# Designing a minibinder for a DUF1801 domain

How can a small helical protein grip a surface that mixes opposite charges, aromatic rings and exposed backbone? Each calls for a different partner, and a helix holds its side chains at fixed spacings. That is the problem posed by this site on a DUF1801 domain-containing protein from Mycoplasmatota.

Target sequence: MPKEGIFYMVEEKTPEGIRHDLHYANKQIIPLQQSCLKFLNELCIAHLTTLKGRLDAIRLRFNLHKNIPIYISPCLVLMTVKAGNKKYYLNYYKIAETKNLGKGKTLIAFVDGNSLILDVSITVLQNRIKTVERLLKEGPF

Starting binder, 89 residues: METKEEKELEILRKKFARMEELALEYAGNEEKKGEIQRLYLEYARRAYKSKMDAKEFRKMFKEFLKKLYEIVKGNEEFDEDALEVLKEL

The structures here are computed rather than measured, so read every effect on binding as a prediction. The binder meets the target mainly through its second helix. In each round a script makes one or more replacements in the template, the best design so far, and the variant is compared with that template.

## 1. Positions 41 and 45

What happens when the binder's second helix takes leucine 41 to tyrosine and arginine 45 to leucine? The predicted effect is strongly negative, and the starting design remains the template.

In that design, Leu41 rests against the target's Tyr92 and Tyr93. Binder Arg45 hydrogen-bonds to the target's Tyr92 and Ile95 backbone and forms a salt bridge with its Glu133. Leucine cannot supply those polar bonds, and tyrosine may crowd position 41. The variant cannot be placed reliably on the target, so both explanations are inferences.

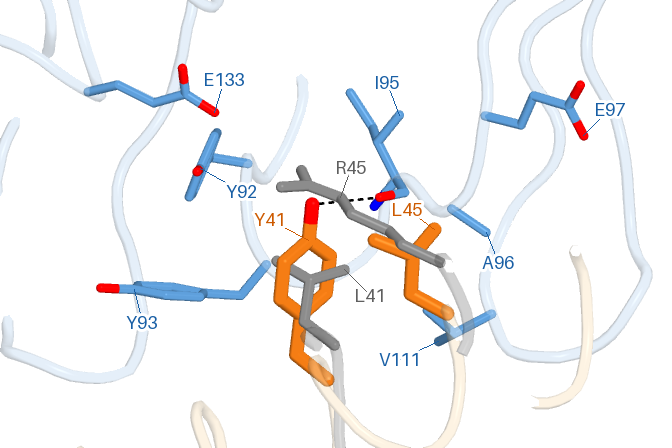
Leucine 41 to tyrosine and arginine 45 to leucine near target Tyr92, Tyr93 and Glu133, with old side chains gray, new ones orange and target residues blue. The close-ups each come from a single predicted structure, whose polar contacts are dashed; the text goes by what most predictions agree on, which may be fewer bonds.

## 2. Position 30

How does glutamate 30 to aspartate, earlier in the same helix, fare? Here the predicted effect is large and positive, and Asp30 enters the template.

Binder Glu30 forms a salt bridge with target Lys3 and a hydrogen bond with Ser73, but lies near the like charge of target Glu4. Aspartate, one carbon shorter, keeps both bonds, loses that close approach and nestles against the target's Ser73, Pro74 and Cys75. Nearby, binder Glu31 and Lys33 gain contact with Pro74 and Cys75 respectively, and binder Gln37 trades its packing against Cys75 for a hydrogen bond to that residue's backbone. The shorter acid seems to let the helix settle more snugly.

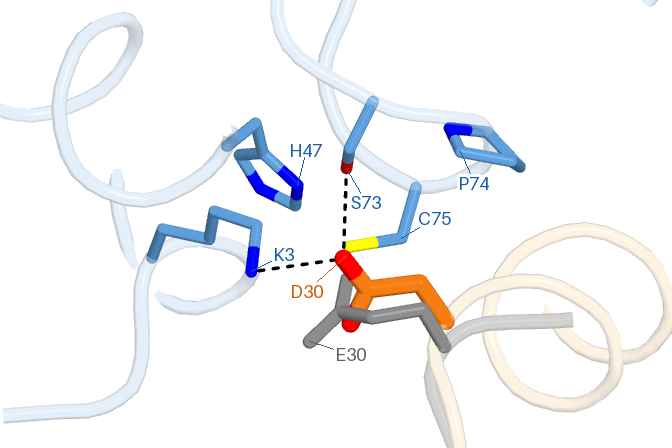
Glutamate 30 to aspartate beside target Lys3, Ser73, Pro74 and Cys75.

## 3. Positions 30, 34, 37 and 48

What follows from aspartate 30 to histidine, glycine 34 to tryptophan, glutamine 37 to leucine and tyrosine 48 to methionine, all in the second helix? The predicted effect is heavily negative, so the template stands.

No dependable binding arrangement emerges. Histidine removes the acid that pairs with target Lys3, and leucine cannot hydrogen-bond to the target's Cys75 backbone. Tryptophan adds bulk where glycine skims target Pro74 and Cys75, while methionine replaces a ring lying against target Ala96 and Glu97. Any of these could contribute.

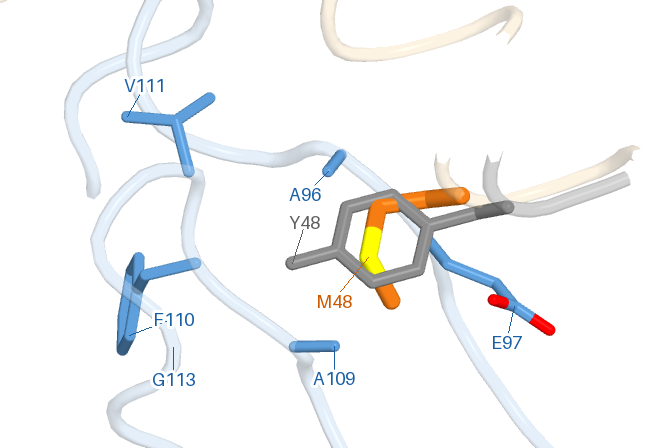
Tyrosine 48 to methionine, laid onto the earlier design's pose, near target Ala96 and Glu97.

## 4. Positions 34 and 48

And glycine 34 to lysine with tyrosine 48 to leucine? The predicted effect is sharply negative, and neither is kept.

The complex is too uncertain to show new contacts. Binder Gly34 may leave little room for a long side chain beside the target's Pro74 loop, or leucine may cover target Ala96 and Glu97 less well than tyrosine. This pair cannot separate the two ideas.

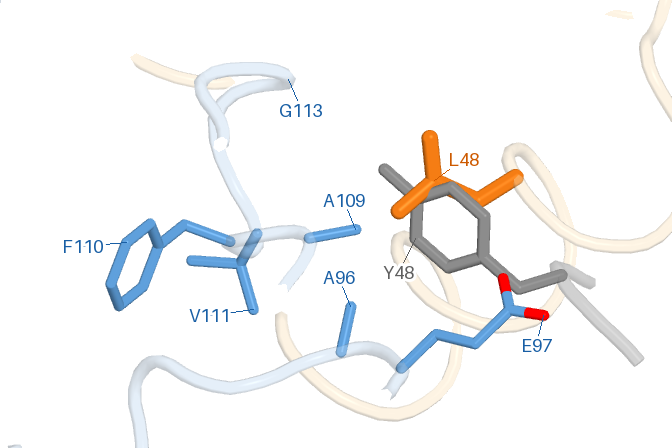
Tyrosine 48 to leucine near target Ala96, Glu97 and Phe110.

## 5. Positions 33 and 40

What do lysine 33 to glutamate and tyrosine 40 to asparagine do in the second helix? Their predicted effect is large and negative, leaving the template as it is.

Binder Lys33 forms a salt bridge with target Glu4, so reversing its charge would turn attraction into repulsion. Asparagine also offers less surface than Tyr40 to target Val111. Both are plausible costs, though the variant has no trustworthy placement to check them against.

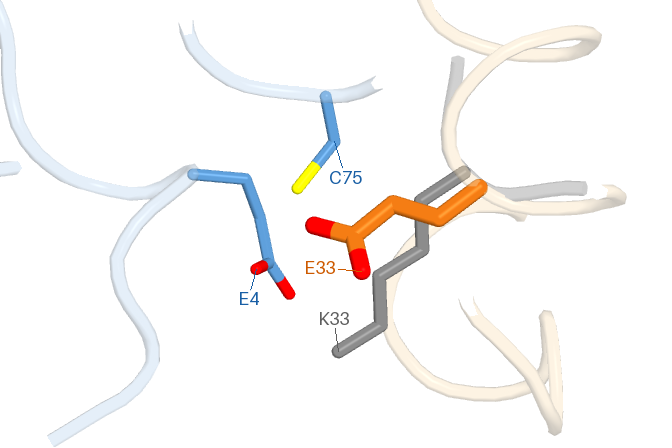
Lysine 33 to glutamate, laid onto the earlier design's pose, beside target Glu4 and Cys75.

## 6. Positions 24, 38, 41 and 45

What comes of leucine 24 to glutamate in the first helix, with arginine 38 to glutamate, leucine 41 to methionine and arginine 45 to asparagine in the second? A strongly negative predicted effect rules out the set.

The binding mode becomes uncertain. Position 24 would bring an acid near target Glu4, position 38 gives up an arginine hydrogen-bonded to target Tyr93, and position 41 changes shape against the target's tyrosines. Binder Asn45 has no charge to offer target Glu133. The blame cannot be divided.

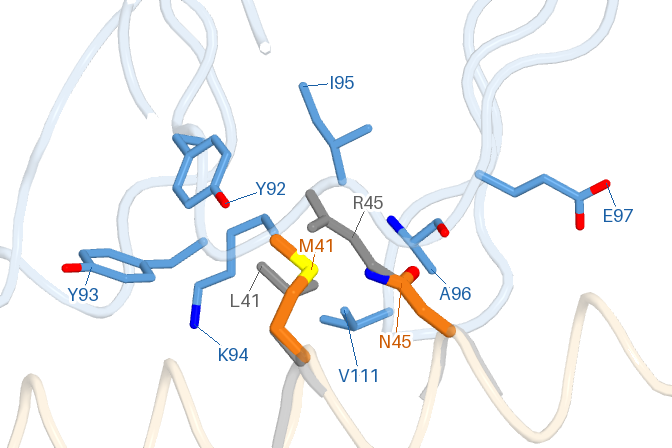
Arginine 45 to asparagine and leucine 41 to methionine, laid onto the earlier design's pose, near target Tyr92, Tyr93 and Ala96.

## 7. Positions 40 and 48

How about tyrosine 40 to histidine with tyrosine 48 to arginine? The predicted effect is positive, and both join the template.

Binder Arg48 lies against target Ala96 and Glu97 as tyrosine does, but adds a salt bridge to Glu97 and a hydrogen bond to the target's Phe110 backbone. Arginine suits such a spot, with a hydrocarbon stem for packing and a charged tip for bonding. Binder His40 only grazes target Val111. Arg48 is the likelier source of the gain, though it is not tested alone.

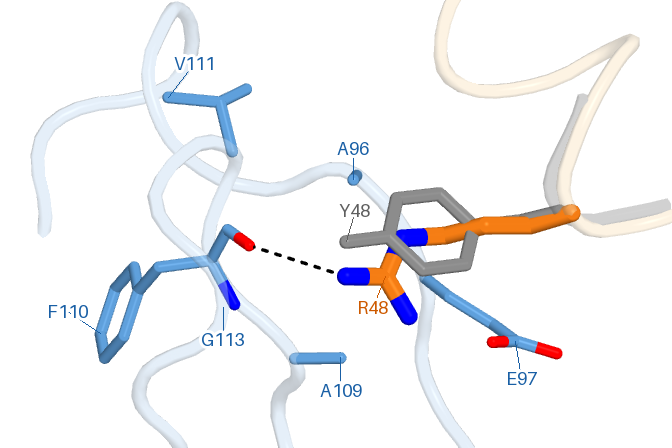
Tyrosine 48 to arginine beside target Ala96, Glu97 and Phe110.

## 8. Positions 30, 31, 41 and 48

What if the second helix takes aspartate 30 to glutamate, glutamate 31 to methionine, leucine 41 to alanine and arginine 48 to lysine? The predicted effect is negative by a wide margin, and none is adopted.

The variant finds no convincing fit. Binder Glu30 undoes the shortening favored in round 2, and Ala41 withdraws surface from target Tyr92 and Tyr93. Binder Lys48 keeps the charge but lacks arginine's broad hydrogen-bonding tip. The part played by Met31, near target Pro74, cannot be read from this mixture.

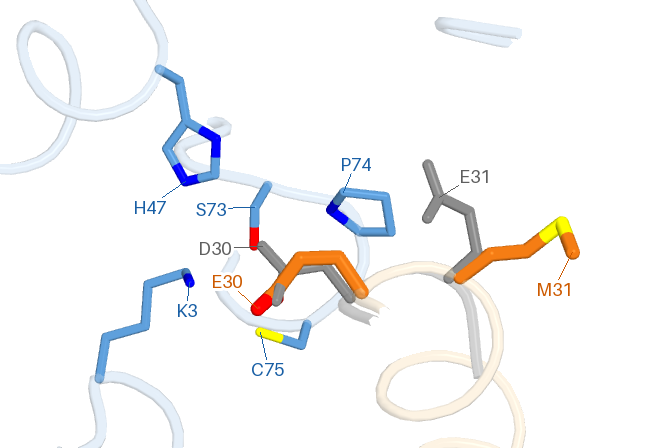
Aspartate 30 to glutamate and glutamate 31 to methionine, laid onto the earlier design's pose, near target Lys3, Ser73 and Pro74.

## 9. Positions 40 and 41

Where do histidine 40 to asparagine and leucine 41 to methionine lead? They have a large negative predicted effect, and the template holds.

Binder Asn40 still brushes target Val111, and Met41 still meets target Tyr92 and Tyr93. Binder Leu24 gains contact with target Glu4, while Arg45 loses its hydrogen bond to the target's Ile95 backbone. These small shifts do not readily explain so large a drop.

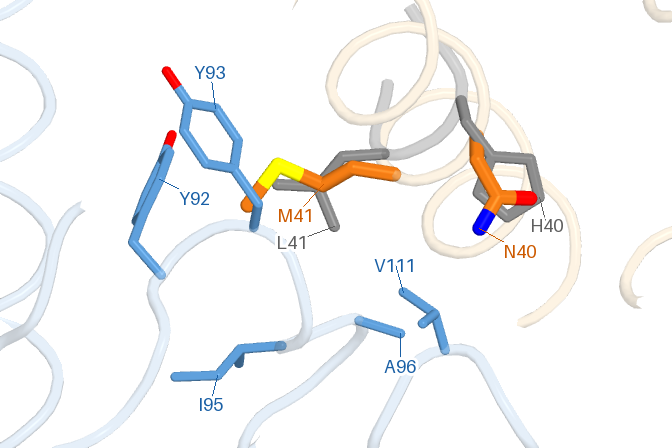
Leucine 41 to methionine and histidine 40 to asparagine near target Tyr92, Tyr93 and Val111.

## 10. Positions 37 and 48

What about glutamine 37 to methionine with arginine 48 to tyrosine? The predicted effect is strongly negative, so both are dropped.

Binder Met37 touches the target's Glu4, Cys75, Tyr93 and Lys94 but gives up the hydrogen bond to the Cys75 backbone. Binder Tyr48 reaches target Ala109 but loses the Glu97 salt bridge and the Phe110 backbone bond. Binder Asp30 also lets go of target Ser73 and Cys75. Broader packing apparently does not repay the lost polar bonds.

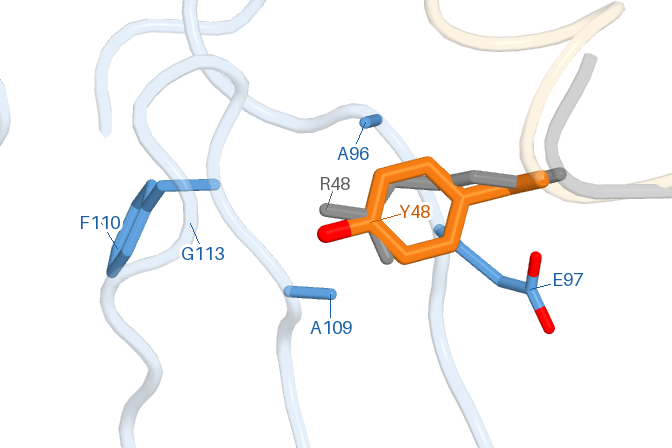
Arginine 48 to tyrosine near target Ala96, Glu97 and Ala109.

## 11. Position 86

What does leucine 86 to glutamate do in the binder's fourth helix? The predicted effect is neutral, and the template keeps leucine. Neither side chain stays in touch with the target, which fits the result.

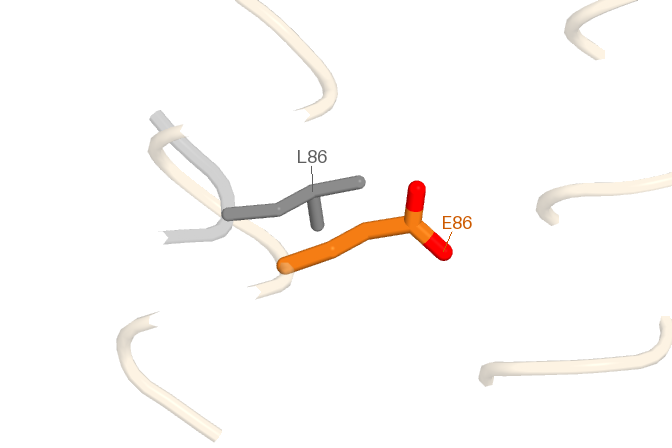
Leucine 86 to glutamate, with no target residue close enough to draw.

## 12. Position 41

How does leucine 41 to valine fare alone? Its predicted effect is negative, and Leu41 stays.

Binder Val41 keeps target Tyr93 and picks up Val111, but no longer reaches Tyr92. Binder Asp30 loses its hold on target Ser73 and Cys75, and gains elsewhere, including a salt bridge from binder Glu20 to target Lys94, do not compensate. Leucine's particular length and shape seem to help seat the helix.

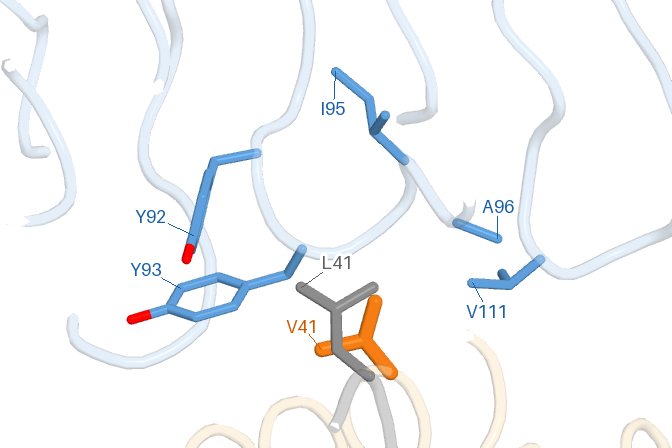
Leucine 41 to valine near target Tyr92, Tyr93 and Val111.

## 13. Positions 37, 38, 41 and 48

What results from glutamine 37 to asparagine, arginine 38 to alanine, leucine 41 to isoleucine and arginine 48 to histidine? The predicted effect is deeply negative, and the template is unchanged.

With no reliable complex, only the old contacts offer clues. Binder Asn37 may fall short of the target's Cys75 backbone, and Ala38 cannot hydrogen-bond to target Tyr93. Binder Ile41 branches differently from leucine, and His48, shorter and mostly uncharged, is an unlikely partner for target Glu97.

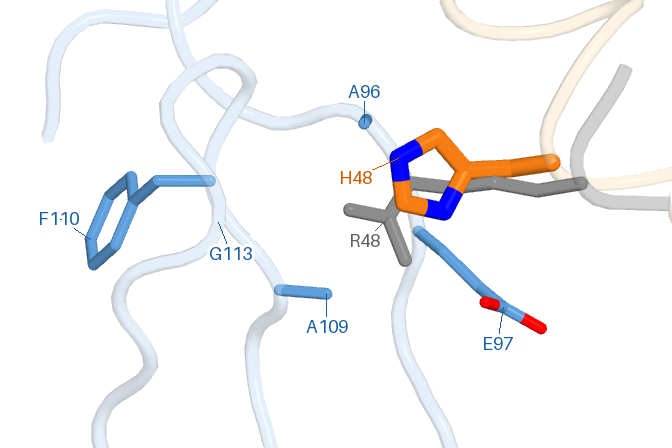
Arginine 48 to histidine near target Ala96, Glu97 and Phe110.

## 14. Positions 10, 17, 31 and 50

What follows from glutamate 10 to asparagine and alanine 17 to serine in the first helix, plus glutamate 31 to methionine and serine 50 to glutamate in the second? The predicted effect is positive, and all four pass into the template.

Binder Met31 keeps the contact with target Pro74 and extends to Pro140. A flexible nonpolar chain is a natural match for proline rings. Binder Ser17 lightly touches target Val111, while positions 10 and 50 stay clear of the target. Met31 is a plausible contributor, but the credit belongs to the set.

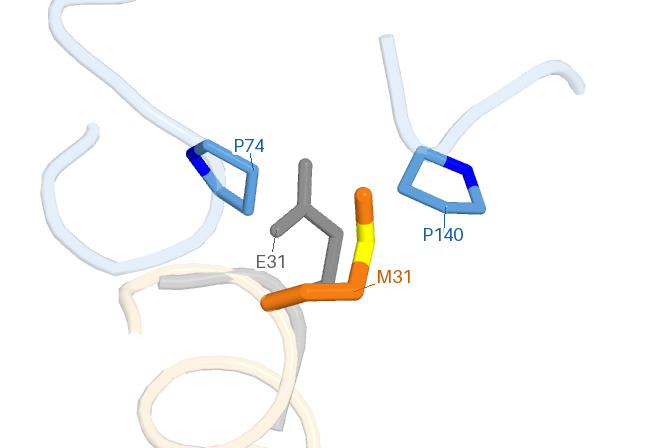
Glutamate 31 to methionine beside target Pro74 and Pro140.

## 15. Position 69

And tyrosine 69 to lysine, in the binder's third helix? The predicted effect is negligible, so Tyr69 remains. The position makes no lasting contact with the target in either form.

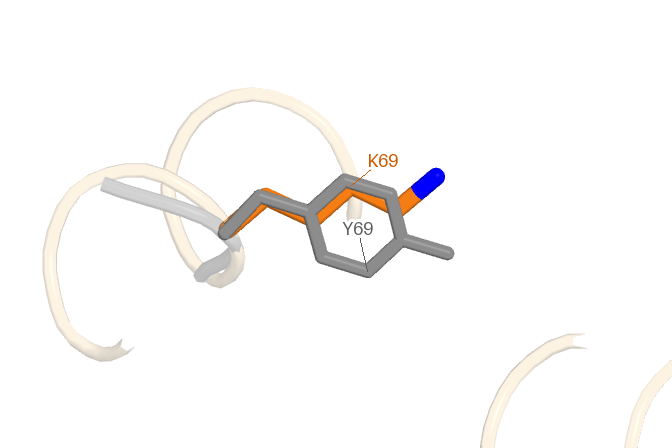
Tyrosine 69 to lysine, with no target residue within drawing range.

## 16. Position 37

What happens with glutamine 37 to tryptophan alone? This replacement has a large negative predicted effect and is discarded.

In the template, binder Gln37 hydrogen-bonds to the target's Cys75 backbone and Lys94 while leaning on Tyr93. Its slim amide both donates and accepts hydrogen bonds. Tryptophan is bulkier and cannot do both, which may be why the variant has no credible docking position.

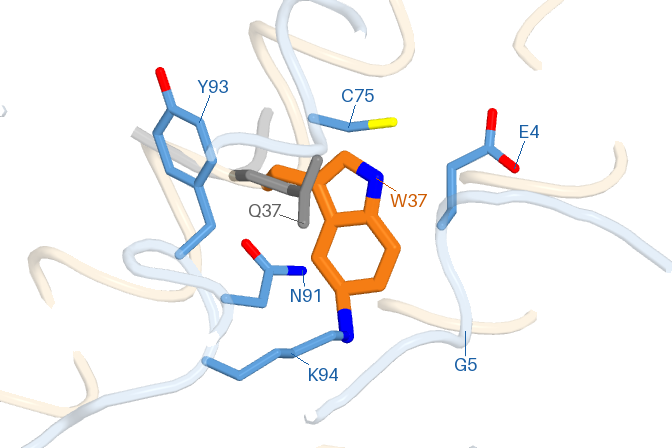
Glutamine 37 to tryptophan near target Cys75, Tyr93 and Lys94.

## 17. Position 20

How about glutamate 20 to threonine in the first helix? The predicted effect is about nil, and the template retains glutamate. Binder Glu20 has only a glancing contact with target Lys94, and threonine loses it at no evident cost.

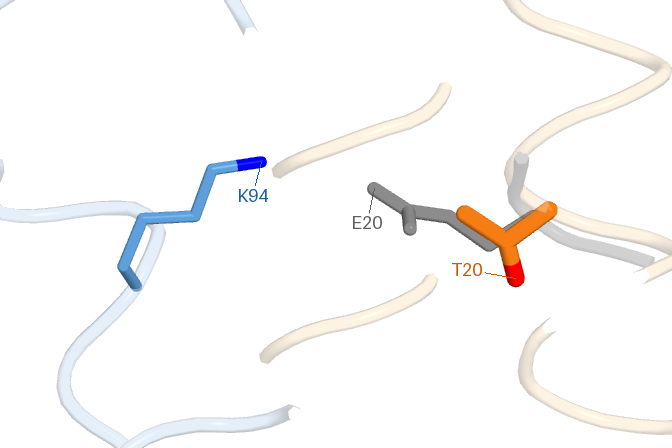
Glutamate 20 to threonine near target Lys94.

## 18. Positions 7 and 18

What do lysine 7 to arginine and arginine 18 to glutamate do in the first helix? Their predicted effect is neutral, and neither is carried forward. Both positions lie off the interface, so the charge reversal has no steady target partner to disturb.

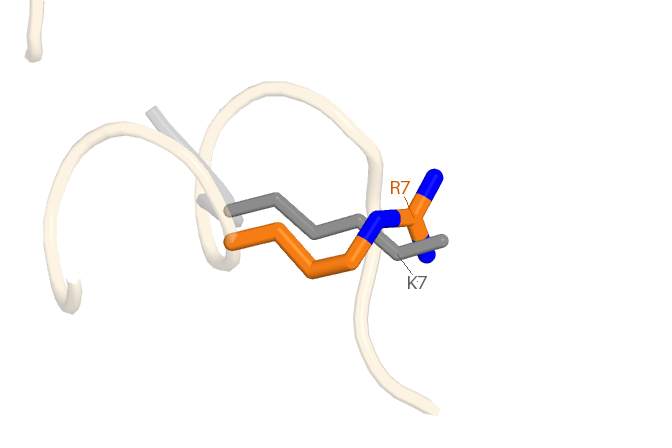
Lysine 7 to arginine, with no target residue near enough to show.

## 19. Position 81

What comes of aspartate 81 to glutamate in the fourth helix? The predicted effect amounts to no change, and Asp81 stays. Neither acid engages the target, so here, unlike at position 30, the extra carbon seems immaterial.

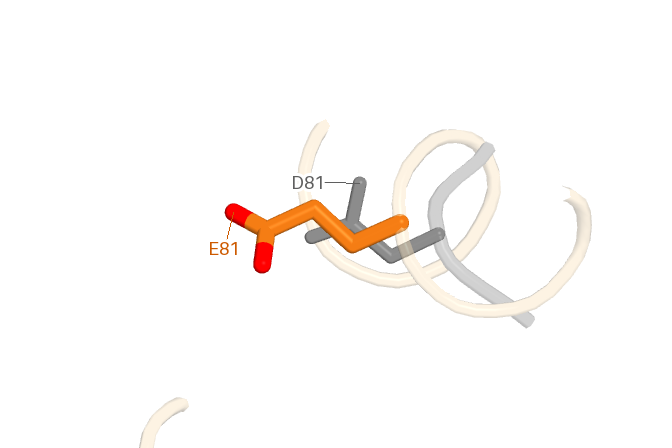
Aspartate 81 to glutamate, with no target residue close enough to draw.

## What this target wants

The best design is the template from round 14, with a confidently modeled interface and a large positive predicted effect relative to the start. It carries Asn10, Ser17, Asp30, Met31, His40, Arg48 and Glu50.

Final sequence: METKEEKELNILRKKFSRMEELALEYAGNDMKKGEIQRLHLEYARRARKEKMDAKEFRKMFKEFLKKLYEIVKGNEEFDEDALEVLKEL

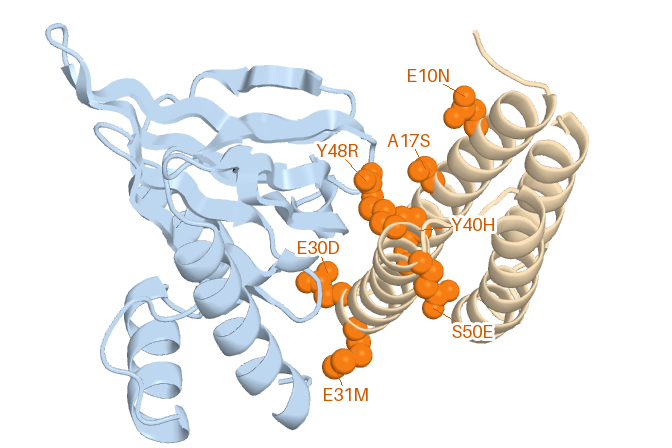
The final complex, with the target pale blue, the binder pale orange and side chains that differ from the start as orange spheres.

The predictions favor an interface carried by the binder's second helix. At one end, they favor a short acid at 30 for target Lys3 and Ser73. In the middle, they favor glutamine at 37 for the target's Cys75 backbone and Lys94, and leucine at 41 against its Tyr92 and Tyr93. Single replacements support these three choices.

Evidence from combined replacements also favors nonpolar Met31 against the target's prolines, a small residue at 34, His40 beside target Val111, and arginine at 38 for target Tyr93. It points to positive charges facing the target's acids: Lys33 for Glu4, Arg45 for Glu133 and Arg48 for Glu97.

The predictions argue against a longer acid at 30, a bulky ring at 37, a shorter side chain at 41, and trading polar bonds for extra packing. Replacements made only away from the interface bring little predicted change.